Researcher: A phenylalanine in a loop marks this site on the large ribosomal subunit protein mL53 from Dothideomycetes.

The target is: MRSIAPTSCRRLACLPSSSSSQHPLLPAIMITRFLTDVRVTFNPFSLRSKPARLFLSLIPPNARSDGMKIESKMLPRTSKEPASLALKFKDGKEMNLNLDKMRIPEVMEEVDRHSRQLARKEELNGN

The starting minibinder, 64 residues long, is: SSDDEEAAAIARDLDAMYREFRVKWPDEAENMLEVIAVIKGMDLEMIREMHRQLKAVWEEAMAE

Modeller: All structures and binding outcomes here are computed, not measured. That phenylalanine is the target's F45, and the binder's F21, M32, V57, W58 and A61 gather around it. Each candidate is compared with the incumbent, the best design so far.

Researcher: True or false: D43N/E45I/L54K would outperform the starting design.

Modeller: False, it is predicted to underperform badly. The binder's D43 and E45 had formed salt bridges with target R64, while L54, in helix 3, lay against target P44 and M74. The candidate removes both acids and puts a charge into a nonpolar patch. Either could hurt, but with no reliable pose I cannot separate them.

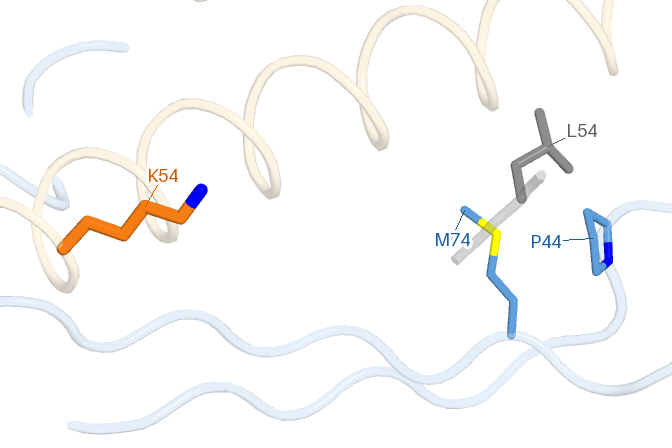
L54K overlaid on the earlier pose near target P44 and M74, with the old side chain gray, the new one orange and target residues blue. Dashes in these pictures mark polar contacts in a single prediction; only those that persist from model to model count as bonds in the text.

Researcher: Does F21E/V57K/E60A gain or lose affinity?

Modeller: It loses a great deal of predicted affinity, and again no dependable pose emerges. F21 in helix 1 and V57 in helix 3 both touched target F45, so charges there probably spoil the ring's nonpolar surroundings. The binder's E60 only grazed target P76.

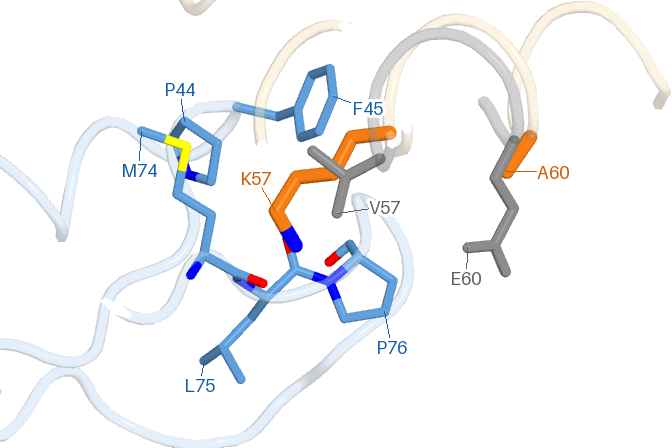
V57K and E60A overlaid on the earlier pose near target F45 and P76.

Researcher: Would M42V/V57A/E64R outcompete the incumbent?

Modeller: No, it is expected to lose heavily. Valine in the binder's loop no longer reaches target L56, and alanine at 57 keeps target F45 but gives up P76. Reversing the charge at binder 64 ends its salt bridge with target R77. All three losses may contribute.

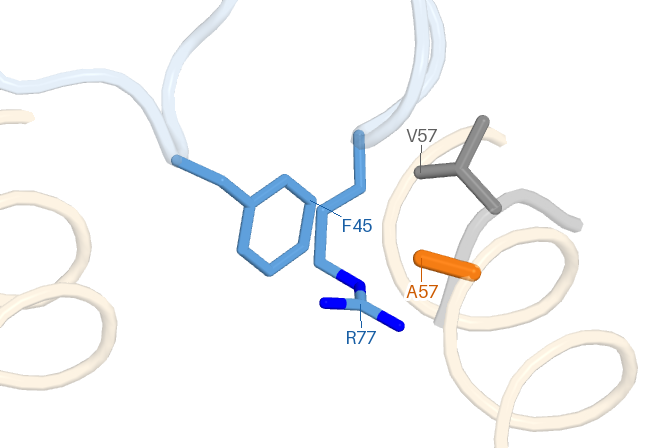
V57A near target F45 and R77, with the old binder overlaid on the new pose.

Researcher: Would N31H/M46E/A61I strengthen the grip?

Modeller: No, modelled binding stays roughly level. Histidine in helix 2 trades asparagine's hydrogen bonds for packing along target F45, S46 and L47. Glutamate at 46 leaves target I70 and pairs with target R64, which the binder's D43 and E45 release. Isoleucine keeps alanine's partners. Gains and losses may cancel.

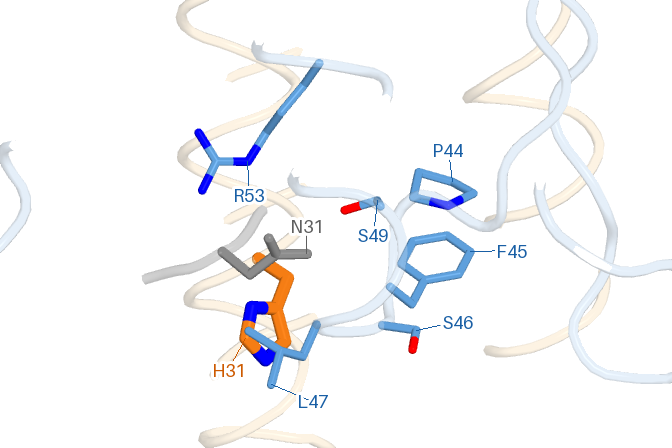
N31H beside target F45, S46 and L47.

Researcher: True or false: M46V alone would outperform the incumbent.

Modeller: False, the prediction is weaker binding. Methionine in helix 3 spanned target I70 and R64. Valine touches only I70, and the binder's E45 loses its salt bridge with that arginine. Reach seems to matter here.

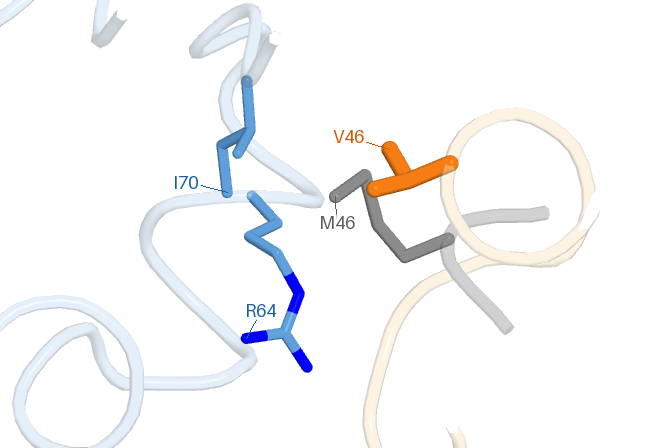
M46V with target R64 and I70.

Researcher: Does W25D/V38Q/Q53Y gain or lose affinity?

Modeller: Predicted affinity drops sharply. Aspartate hardly meets target R77, where the loop tryptophan had rested. Glutamine at 38 adds a hydrogen bond to target R53, but tyrosine swaps the binder's backbone bonds to target S72 and M74 for bonds to N43, L75 and R77. The pose shifts, and the binder's N31 loses its hold on the target loop. New hydrogen bonds apparently cannot compensate.

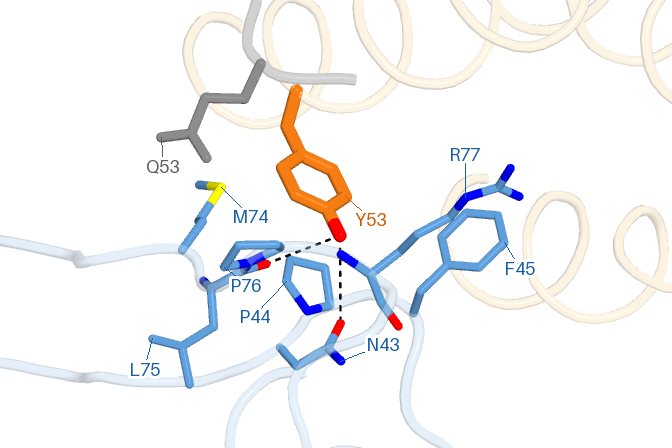
Q53Y near target N43, M74, L75 and R77, with the old binder overlaid on the new pose.

Researcher: Would E30R/M42F/E49K outcompete the incumbent?

Modeller: Yes, it is predicted to win, and it becomes the incumbent. Phenylalanine takes over methionine's contact with target L56, which the binder's V38 now touches too. Arginine at 30 has no lasting partner, and lysine at 49 sits near the like charge of target R64. Better covering of the leucine is a plausible cause, though the three substitutions came together.

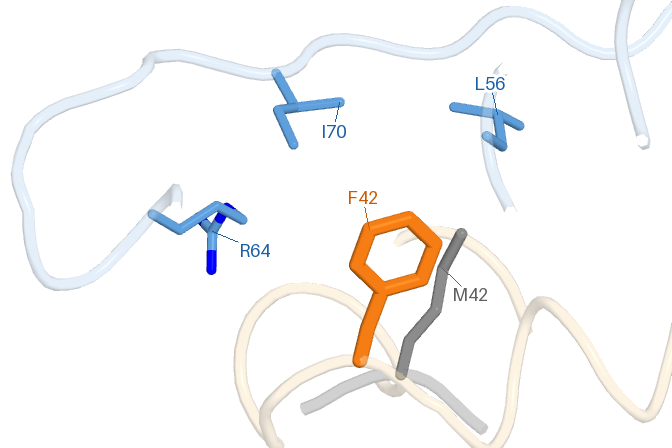
M42F with target L56, R64 and I70.

Researcher: Would F42L/V57L/A61L strengthen the grip?

Modeller: No, computed binding hardly moves. Leucine at 42 only brushes target L56, while leucine at 57 adds target M74 to its partners. Leucine at 61 keeps target F45 and R77, although the binder's E64 loses its salt bridge. Extra packing on helix 3 may offset the losses.

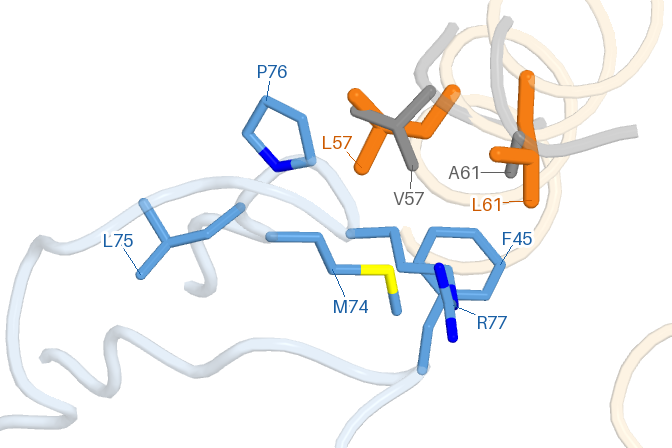
V57L and A61L against target F45, M74, P76 and R77.

Researcher: True or false: E28D would outperform the incumbent.

Modeller: False, a tie is predicted. This helix 2 glutamate only skimmed target F45, so the shorter acid gives up little by losing touch.

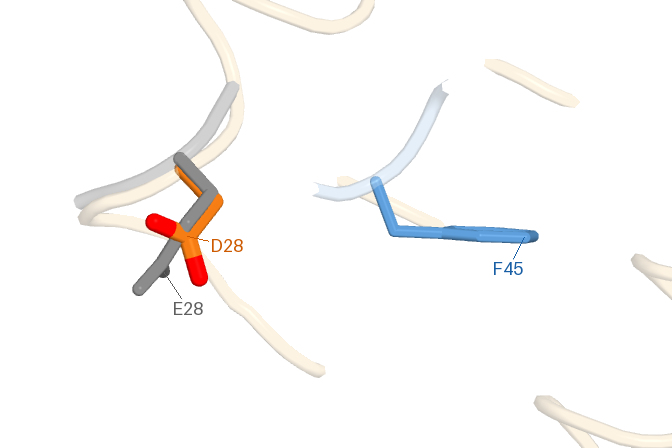
E28D near target F45.

Researcher: Does W25Q/L54I/A61D gain or lose affinity?

Modeller: It loses predicted affinity. Isoleucine retains target P44 and M74 and adds F45, but glutamine scarcely reaches target R77. Aspartate gives up alanine's contact with target F45 and pairs with R77 in place of the binder's E64. The likely costs are the missing ring at 25 and the charge at 61.

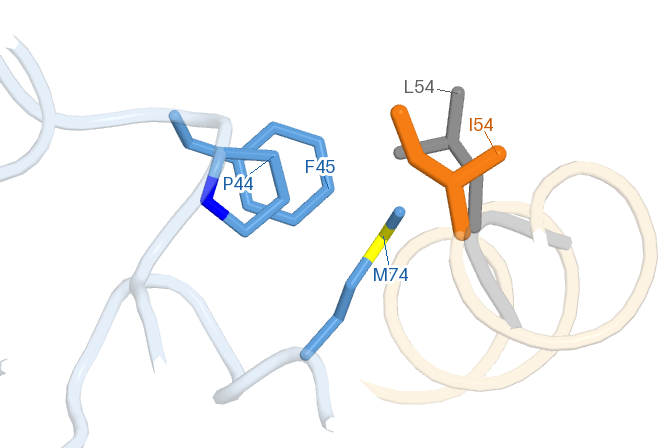
L54I against target P44, F45 and M74.

Researcher: Would W58R outcompete the incumbent?

Modeller: Plausibly not; the predictions are evenly matched. Arginine abandons this helix 3 contact with target F45, but the binder's W25 now touches that ring, perhaps making up the difference.

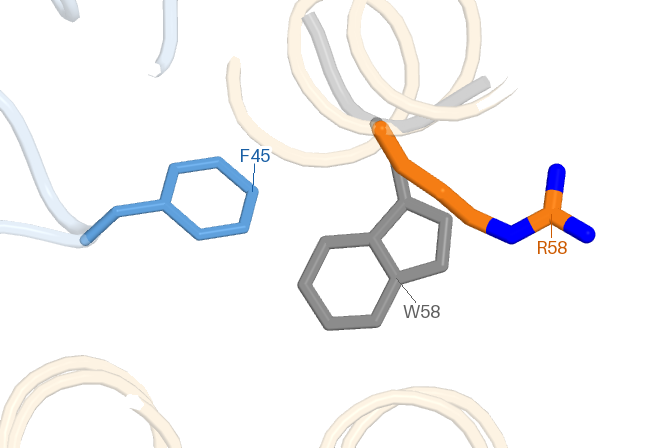
W58R near target F45.

Researcher: Would D43Q/M46D/A61E strengthen the grip?

Modeller: No, it greatly weakens the modelled grip. Glutamine drops the salt bridge to target R64. Aspartate supplies another, but forfeits methionine's packing on that arginine and target I70. Glutamate at 61 bonds to the backbone of target R77 and leaves F45, while the binder's E64 loses its salt bridge. These polar contacts seem a poor exchange for the packing.

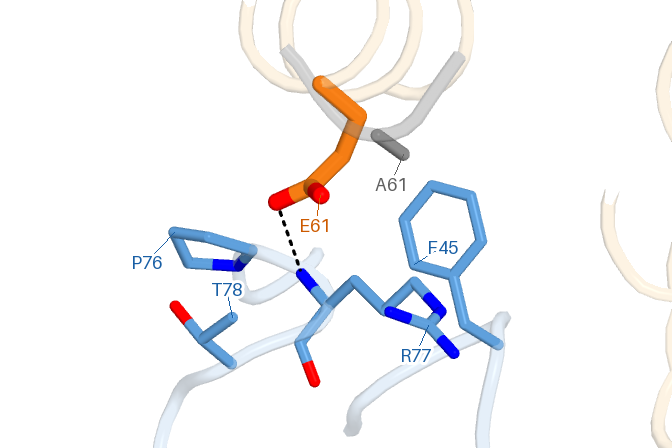
A61E near target F45 and R77.

Researcher: True or false: E60A alone would outperform the incumbent.

Modeller: False, they are expected to tie. Neither side chain at this helix 3 position steadily meets the target. That suggests the charges at 21 and 57 caused the earlier collapse.

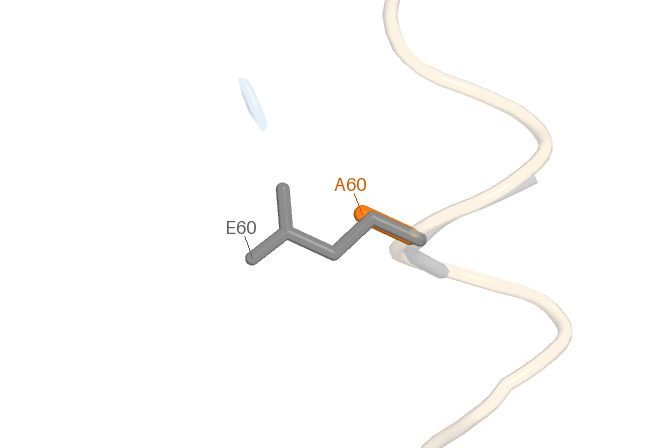
E60A, with no target residue close enough to draw.

Researcher: Does K49A gain or lose affinity?

Modeller: Neither, by prediction. Alanine removes the positive charge near target R64 and makes no contact itself. The lysine therefore seems neither a real burden nor the source of the earlier gain.

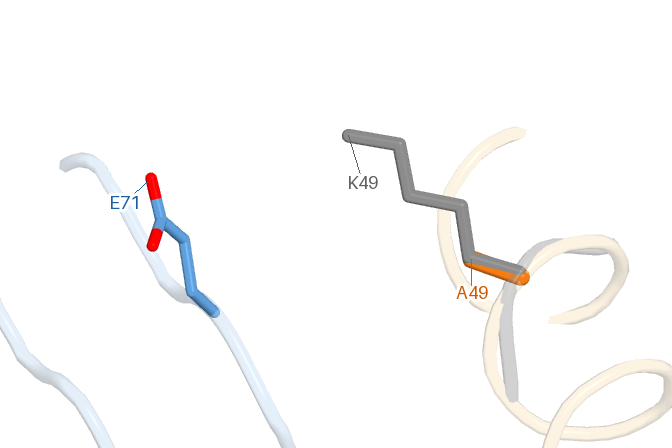
K49A near target E71.

Researcher: Would V35T outcompete the incumbent?

Modeller: Yes, it is expected to win, and it is carried forward. Valine in helix 2 simply lay against target P44. Threonine keeps that contact, adds target F42 and hydrogen-bonds to the P44 backbone. The binder's N31 also gains a bond to the backbone of target F45. A hydroxyl probably pays here because it finds a partner without adding bulk.

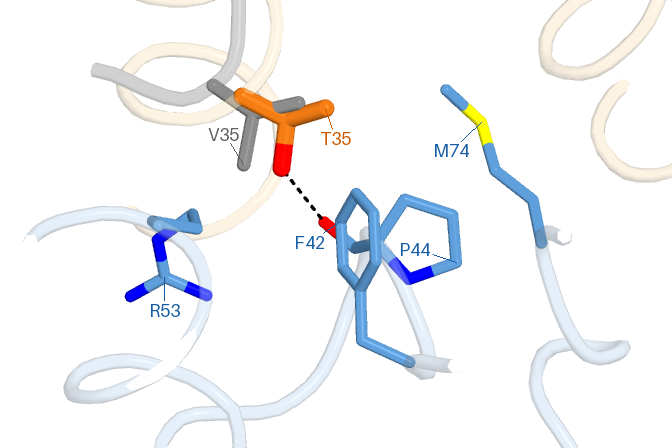
V35T beside target F42 and P44.

Researcher: Would W25Y strengthen the grip?

Modeller: No, predicted binding is about the same. Tyrosine rests on target R77 as tryptophan did, and either aromatic face can suit an arginine. The incumbent keeps tryptophan.

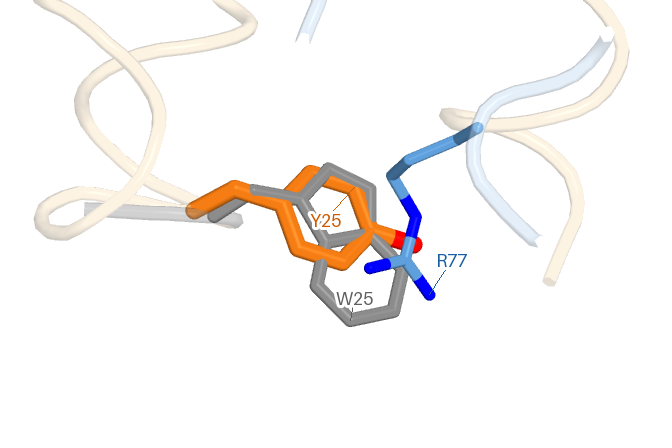
W25Y against target R77.

Researcher: Which design comes out best overall?

Modeller: The one carrying E30R/V35T/M42F/E49K, predicted to bind far better than the start, with a confidently modelled interface.

Its sequence is: SSDDEEAAAIARDLDAMYREFRVKWPDEARNMLETIAVIKGFDLEMIRKMHRQLKAVWEEAMAE

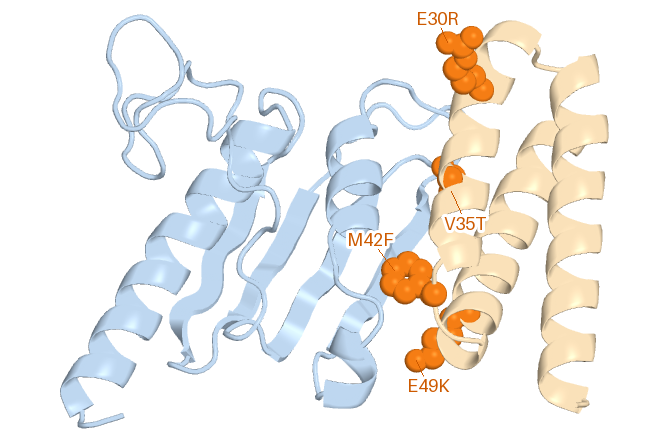
The final complex, with the target pale blue, the binder pale orange and the side chains that differ from the start as orange spheres.

Researcher: What does this target want from a binder?

Modeller: The predictions favor a nonpolar surface at binder positions 21, 32, 54 and 57, covering target P44, F45 and M74. Beside it they favor threonine at 35 to bond to the loop backbone, with N31 and Q53 also bonding to the target's main chain. Phenylalanine at binder 42 suits target L56, a long methionine at 46 spans target R64 and I70, and an aromatic at 25 suits target R77.

The binder's acids at 34, 43, 45 and 64 meet the target's arginines, although some of those salt bridges disappear in candidates that tie. Binder positions 28, 49, 58 and 60 tolerate the substitutions tried.

The predictions disfavor shortening binder 46 to valine. With less certainty, since these changes came in groups, they also disfavor charges at 21, 54, 57 or 61, small polar residues at 25, tyrosine at 53, and shrinking both 42 and 57.